The starting design was a 71-residue minibinder, with two helices and three strands, set against a palmitoyl-protein hydrolase from Pancrustacea. Its first strand lay alongside a target strand, with helices on either side.

Target sequence: MRLAFDLLKSRIESIIAKEISNGIPAQRIVLGGFSQGGALALYAGLTGLYTLGGVIALSCWLPLHKEFNCSGKESVPVLQLHGDCDPVVPYRWGQLSSTTLKNSLRNHEFKTYEGLAHQSSKEELDDVKIFLSKVLKP

Starting binder sequence: MSDDDFERLFRGNADRLPAVDLDEARRRHRDRDDVRVIMVGIDPRTGELRVFVGYRNRRGRWVFFWLRLPR

The two are predicted to dock like this:
Amino acid sequence: MRLAFDLLKSRIESIIAKEISNGIPAQRIVLGGFSQGGALALYAGLTGLYTLGGVIALSCWLPLHKEFNCSGKESVPVLQLHGDCDPVVPYRWGQLSSTTLKNSLRNHEFKTYEGLAHQSSKEELDDVKIFLSKVLKP
Amino acid sequence: MSDDDFERLFRGNADRLPAVDLDEARRRHRDRDDVRVIMVGIDPRTGELRVFVGYRNRRGRWVFFWLRLPR
């Protein structure tokens, strides 16, 4: 897991570096993803080179949680969203990840969607829109 | 943010737009907006990285595209 995620993190950081070179401040970039993409977004966004404007983590887990170190990223807003009926990425994994993230981050939210499986919902999308409006103000 | 574009990302429904490379994506951002949403995914069949990028135009509307990645 670590080696593959390190390679993917490097690719994501190249994309972010290109946006920054084109004039987009790092703190105006939000990284996110669903399932494995969500785990990658947490990893790259919280352990990478740049201090981003936020991270959106949908139906996922924090990879390498025992080695997790987000030094310098404590103020990055993070939104986790998870259904409590998810059989693919068990809700318990989201809860454990949330505990680790809460201990390290000043701006962490974990939202639970009762009855939701490994899928998205209108409620989730609305909450993501609210988050984006808050962290990427005009 | 377009509900359709955002929902396509989360539900995995194929978009019908071809992916663009980084230079083409840069040209599409000539409006000088200063925000980006970068949504990443891993194709469960191939393990390939997929990247969906959005920017907010001056009228507050999100515009999204798939990013063609270098191999």
């Amino acid at each position: 897991m670590r080696l593959a995620f390190d390679l993917l993190k490097s690719r994501i950081e190249s994309i972010i570096a290109k946006e920054i070179s084109n004039g987009i401040p790092a703190q105006r970039i939000v990284l996110g993803g669903f399932s494995q993409g969500g785990a990658l977004a947490l990893y790259a966004g919280l352990t990478g080179l740049y201090t981003l404007g936020g991270v959106i983590a949908l139906s996922c887990w924090l990879p390498l949680h025992k080695e997790f170190n987000c030094s310098g990223k404590e103020s990055v807003p993070v939104l986790q969203l998870h259904g409590d009926c998810d059989p693919v990425v068990p809700y318990r994994w989201g809860q454990l990840s949330s505990t680790t993230l809460k201990n390290s981050l000043r701006n962490h939210e974990f939202k639970t969607y009762e009855g939701l499986a490994h899928q998205s919902s209108k409620e989730e999308l609305d909450d993501v829109k609210i988050f984006l409006s808050k962290v990427l103000k005009p | 943010m377009s509900d359709d574009d955002f929902e396509r990302l989360f539900r995995g429904n194929a978009d019908r737009l071809p992916a663009v490379d980084l230079d083409e994506a840069r040209r599409r951002h000539r409006d000088r907006d200063d925000v980006r949403v970068i949504m990443v995914g891993i194709d469960p069949r191939t393990g390939e990285l997929r990247v969906f990028v959005g920017y907010r135009n001056r009228r507050g509307r999100w515009v999204f595209f798939w990013l063609r990645l270098p191999r």

All structures and binding effects described here came from computer models, and none is an experimental finding.

Binder residues R36, I38 and V40 made backbone hydrogen bonds with target R28, V30 and G32. On one flank, the binder's F6 and F10 covered target L125, V128 and L58. On the other, its L49, V51 and L67 met the target helix carrying L8, R11 and I15. Salt bridges ringed this largely hydrophobic centre. The best design at any moment served as the template for the next round.

The first round changed I to Y at position 38 and V to F at position 51, and predicted binding was weaker. In the first strand, I38 had nestled against target I29 and L31. Tyrosine reached I15 and hydrogen-bonded to E19, but gave up L31. In the second strand, F51 added target I12 to its I15 contact. Two rings may have crowded this space, and both were discarded.

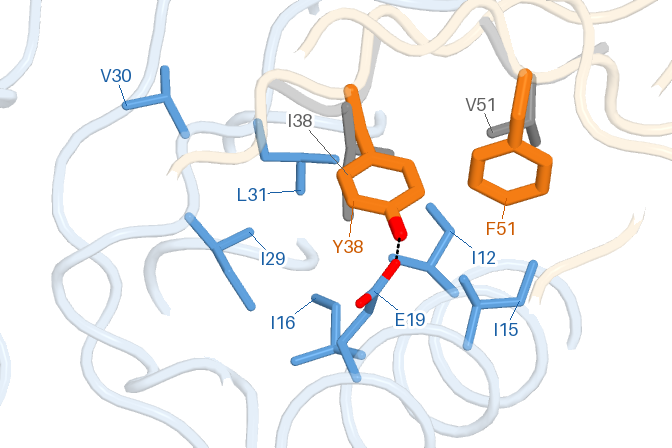
I to Y at position 38 and V to F at position 51 are shown near target I15, E19 and L31, with old side chains gray, new ones orange and target residues blue. Here and below, any dashes link polar atoms that lie close in one sampled model; the text counts only contacts that most of the models share.

Round two tried F to Y at position 6, R to I at position 36 and L to M at position 49. Predicted binding hardly moved, so the template stayed. I36 lost the salt bridge to target E19 but kept its backbone bonds and reached I29. Y6 added target K129, and M49 added I12. Binder Y55 now hydrogen-bonded to E19, perhaps compensating for the missing arginine.

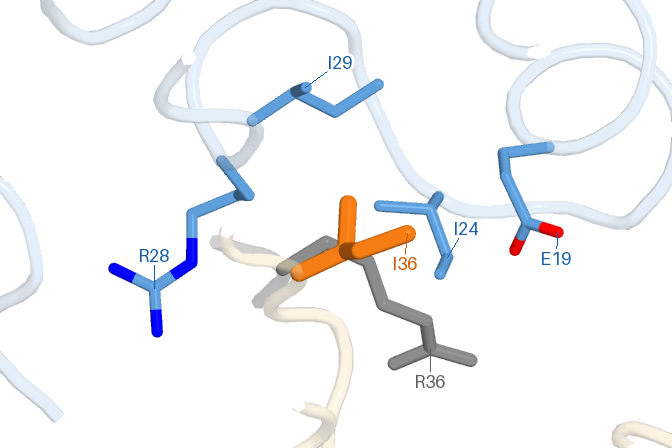
R to I at position 36 is shown with target E19, I24 and I29.

Next came E to A at position 7, I to S at position 38 and P to S at position 70, a set expected to hurt and therefore dropped. E7 had only grazed the target. Small, polar S38 lost target I29 and L31 and the backbone bond to G32, while S70, in the tail, lost its bond to R11. Hollowing out the strand's hydrophobic face was a plausible cause.

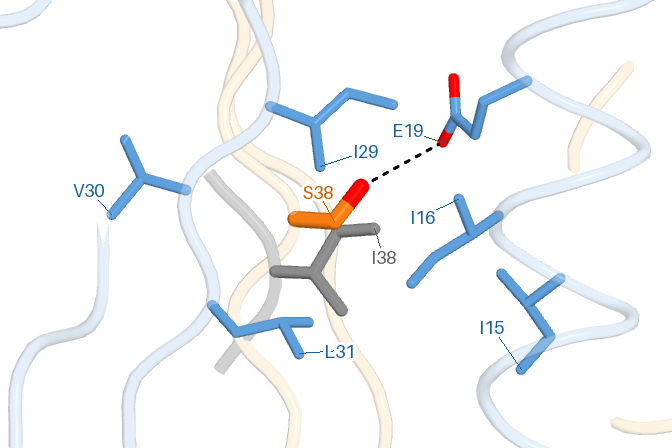
I to S at position 38 is shown with target I29, V30 and L31.

Round four combined D to Y at position 3, I to L at position 38 and L to D at position 49. It was far inferior by the score and was abandoned. The binder could not be placed reliably, so its new contacts were unknown. The replacements removed a salt-bridge partner of target K129, reshaped a central side chain and put a charge where leucine had met target L8. Any might have contributed.

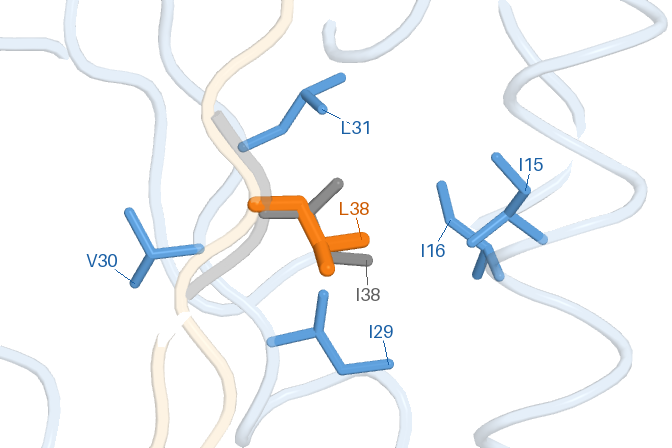
I to L at position 38 is shown with target I29 and L31.

Round five changed D to N at position 34 and V to A at position 35, and predicted binding was stronger. In this loop before the first strand, N34 traded a salt bridge with target R28 for contact with I24. A35 kept target L136 but released R28. Binder D33 gained a backbone hydrogen bond to R28, and F10 one to S120, suggesting that the binder had settled differently. This became the template.

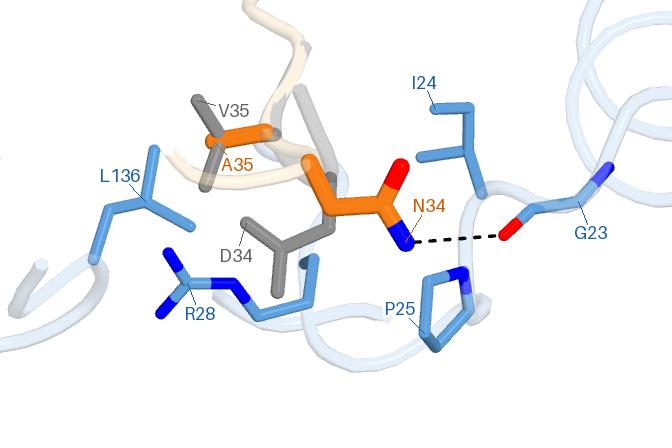
D to N at position 34 and V to A at position 35 are shown with target I24, R28 and L136.

With F to L at position 6, M to I at position 39 and Y to I at position 55, round six scored about level, and the template remained. In the first helix, F6 had spanned target L125, V128, K129 and L132, whereas leucine held only K129. I39 still rested on target G32, and position 55 made no lasting contact either way. The broad reach of F6 was apparently dispensable in this combination.

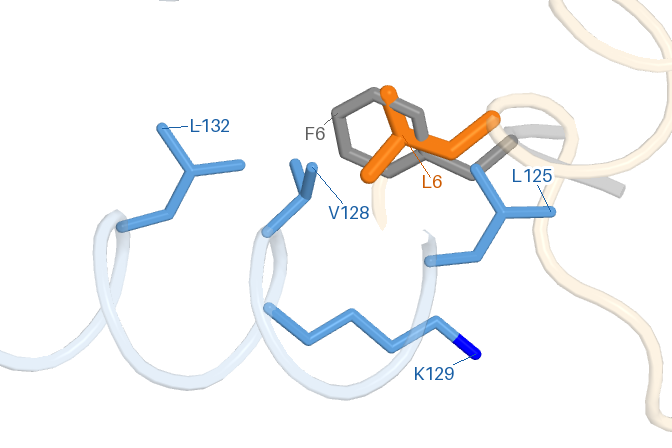
F to L at position 6 is shown with target L125, V128, K129 and L132.

Round seven made V to A at position 40 and V to R at position 63, with little predicted effect, and neither was kept. Alanine preserved the backbone bond to target G32 but lost valine's contacts with I12, G37 and L40. Position 63, in the third strand, stayed clear of the target. The contacts did not explain why losing that packing cost so little.

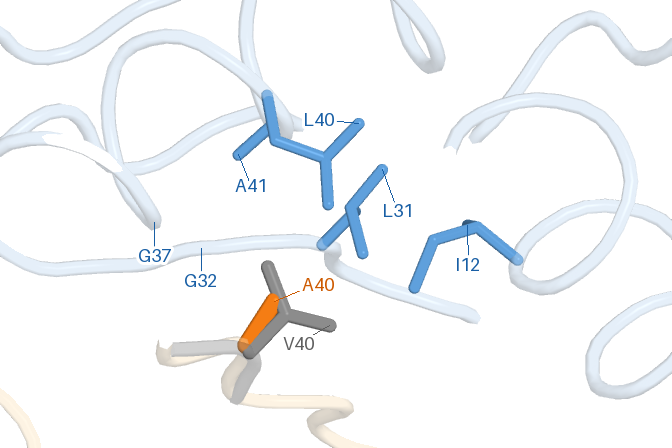
V to A at position 40 is shown with target I12, G32 and L40.

In round eight, L to I at position 49 and R to H at position 56 weakened predicted binding, and the template stood. I49 touched target L8 and R11 just as leucine had. R56, despite lying near the positive target R28, had leaned against L136 and hydrogen-bonded to its backbone. The shorter histidine did neither, making it the likelier culprit.

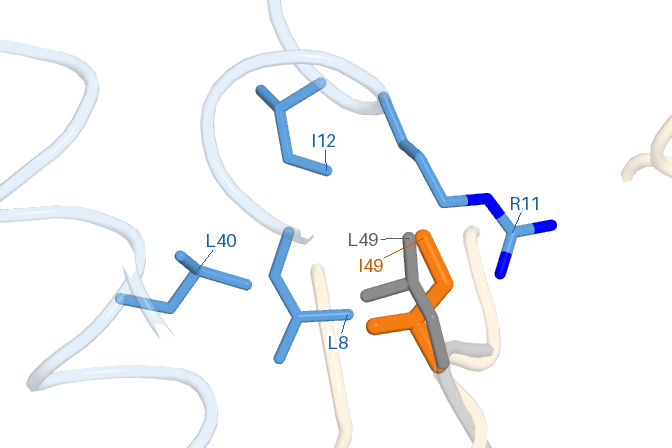
L to I at position 49 is shown with target L8 and R11.

Round nine brought N to V at position 34 and A to T at position 35. The pair was expected to hurt and was left behind. V34 added target P25 to I24, and T35 added R28 to L136. However, binder D33 lost its backbone bond to R28, and R56 its packing against L136. Branching close to the backbone restricts a loop, which may have outweighed the extra contact.

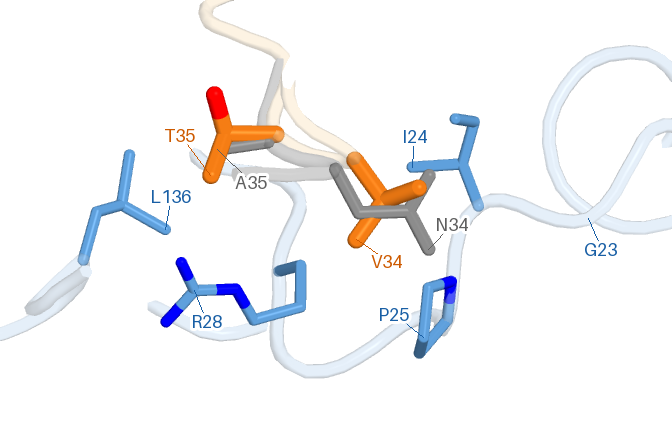
N to V at position 34 and A to T at position 35 are shown with target I24, P25, R28 and L136.

For round ten, M to F at position 39 and V to P at position 40 left predicted binding much the same, and were not adopted. F39 spread from target G32 onto G33. Proline, which has no backbone hydrogen to donate, lost the bond to G32 but touched target I12, L31 and L40. Packing may have offset the frayed strand pairing.

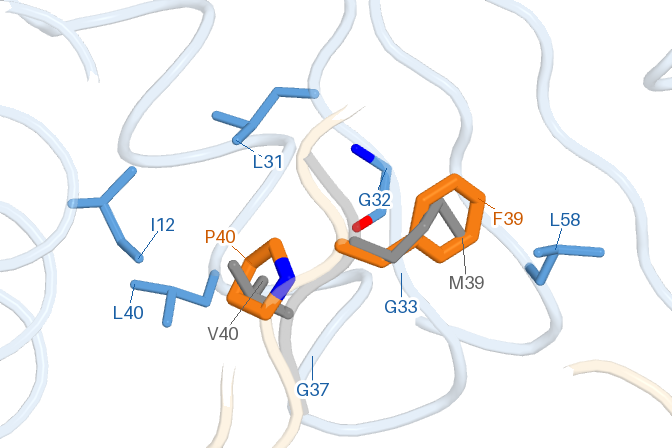
M to F at position 39 and V to P at position 40 are shown with target L31, G32, G33 and L40.

Round eleven joined M to I at position 39, G to M at position 41 and V to R at position 63. It was superior by the score and became the template. Local contacts explained little: I39 stayed on target G32, M41 only brushed G37, and R63 touched nothing steadily. Elsewhere, binder F10 exchanged target S120 for F34, while binder R11 engaged L125 and the S120 backbone. I39 and R63 had each appeared in neutral rounds, hinting at M41, perhaps through stiffening the strand, but it was never tested alone.

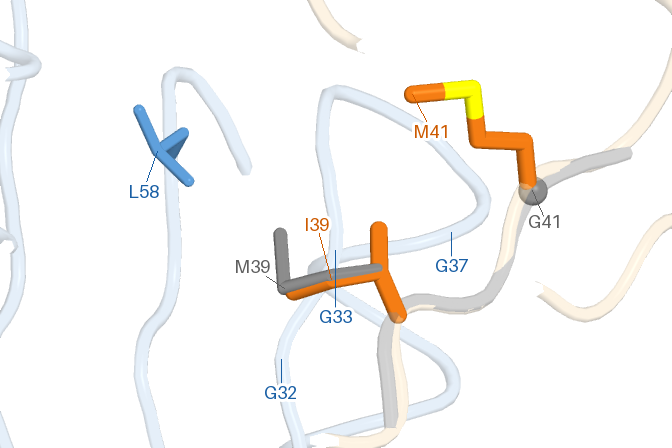
M to I at position 39 and G to M at position 41 are shown with target G32 and G37.

Round twelve introduced E to L at position 7 and F to L at position 10. Predicted binding fell, so both were set aside. L7 gained firmer contact with target L125. But where F10 had bridged target F34, L58 and L125, leucine reached only L58, and binder D4 lost a salt bridge to K129. This hydrophobic patch seemed to suit a broad ring.

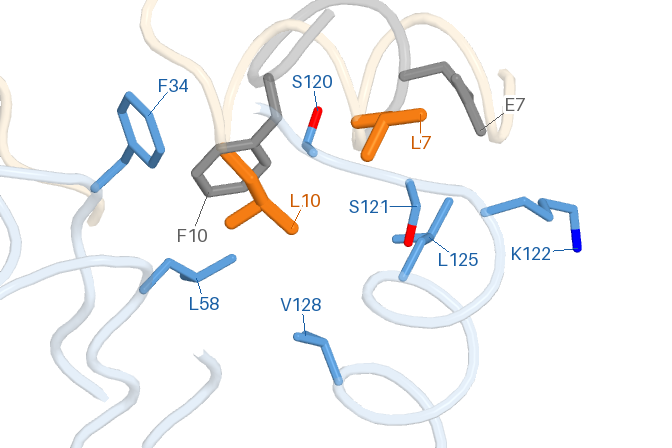
E to L at position 7 and F to L at position 10 are shown with target F34, L58 and L125.

D to E at position 33 and I to S at position 39 followed in round thirteen, proved inferior by the score, and were dropped. The longer glutamate lost aspartate's salt bridge to target R28, despite carrying the same charge. S39 merely skimmed target G32 and G33, and binder F10 slipped off F34 and L125. Either misplaced charge or poorer hydrophobic cover could have been responsible.

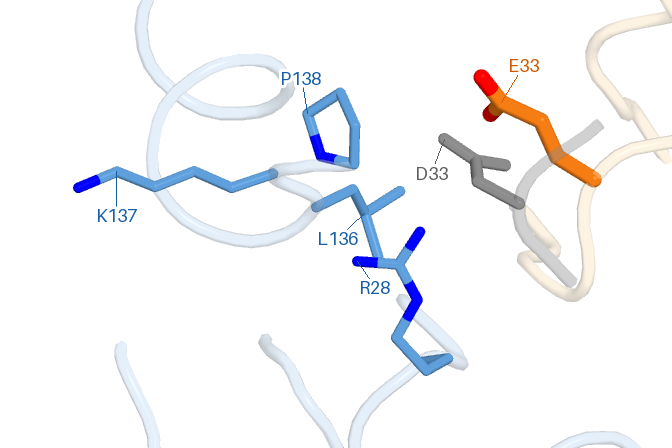
D to E at position 33 is shown with target R28 and P138.

Round fourteen paired R to A at position 26 with L to I at position 49. The expected effect was negligible, and the template was retained. In the second helix, A26 still touched target N22. I49 kept target L8 and swapped R11 for I12. This tolerance of isoleucine strengthened the suspicion that H56 had caused the setback in round eight.

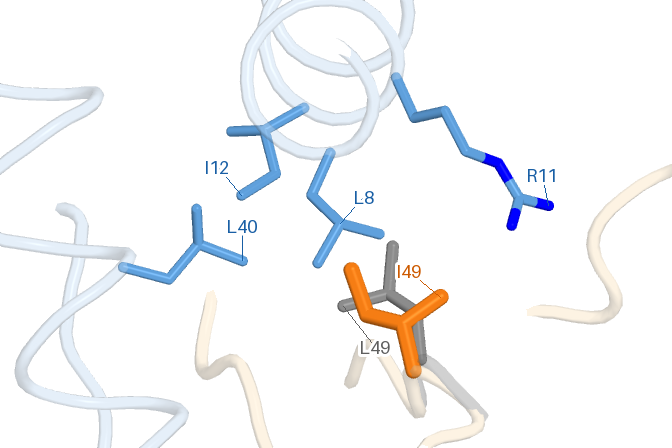
L to I at position 49 is shown with target L8, R11 and I12.

Round fifteen changed F to Y at position 10, L to F at position 22 and R to E at position 32. Predicted binding was weaker, and none was carried on. Y10 left target F34 and L58 for S120, keeping L125, while binder R11 lost its hold on S120 and L125. F22 shifted from target E19 to I15, and E32 lost a faint touch on P138. The hydrophobic patch may have accommodated tyrosine's hydroxyl poorly.

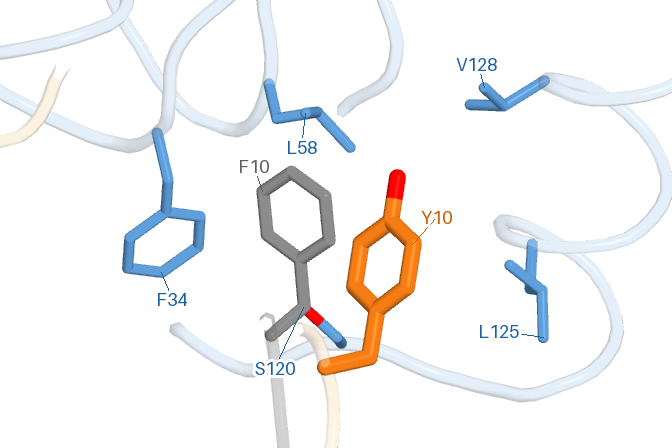
F to Y at position 10 is shown with target F34, L58, S120 and L125.

In round sixteen, R to L at position 26, D to S at position 33 and I to A at position 38 were together expected to hurt, leaving the template unchanged. L26 added target K18 and E19, but S33 lost the R28 salt bridge. A38 kept its backbone bonds while losing target I29 and L31. Strand pairing probably needed side-chain support here.

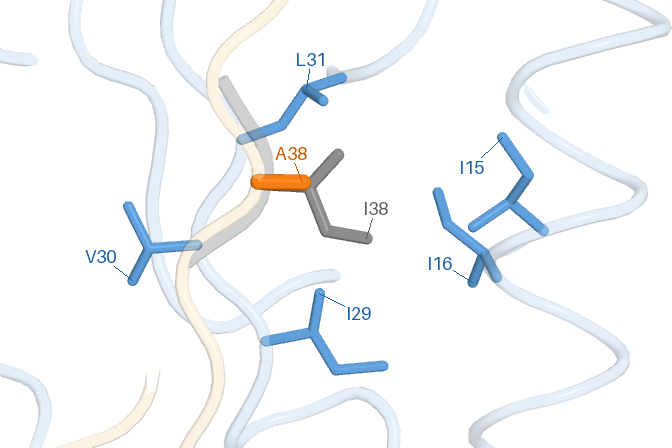
I to A at position 38 is shown with target I29, V30 and L31.

Round seventeen made H to V at position 29 and R to D at position 45. Predicted binding was stronger, and this became the template. Neither loop position touched the target steadily before or after, and the only gain was binder R11 settling against target S120. An effect on the binder's own fold or charge was possible, but the contacts did not settle it.

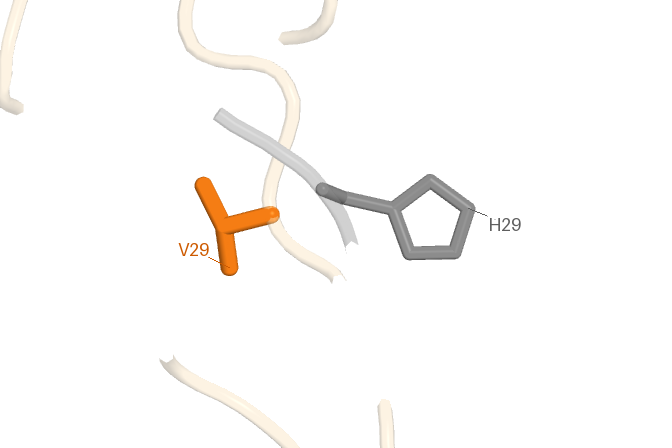
H to V at position 29 is shown, with no target residue near enough to draw.

That design was the best overall, far superior to the start by the score, with a confidently modelled interface. It carried V29, N34, A35, I39, M41, D45 and R63.

Final binder sequence: MSDDDFERLFRGNADRLPAVDLDEARRRVRDRDNARVIIVMIDPDTGELRVFVGYRNRRGRWRFFWLRLPR

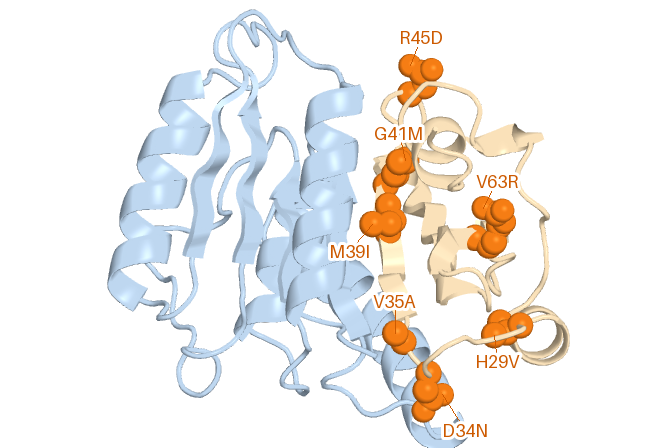
The final complex is shown with the target pale blue, the binder pale orange and side chains that differ from the start as orange spheres.

What the predictions favored against this target was a strand paired with its R28 to G32 stretch, supported by hydrophobic side chains. They preferred isoleucine at binder position 38, against target I29 and L31, and phenylalanine at position 10, against F34, L58 and L125. Every round replacing either scored worse, although always with other replacements present. Positions 39 and 49 accepted several hydrophobic residues, and positions 6, 26, 36 and 40 appeared forgiving.

At the rim, the predictions favored D33 by target R28, the N34 and A35 loop pair, and R56 reaching the backbone of target L136. They argued for avoiding small or polar residues at positions 38 and 39, a charge at 49, and branched residues at both 34 and 35. The combinations that helped adjusted loops and lightly contacting positions while leaving F10 and I38 in place.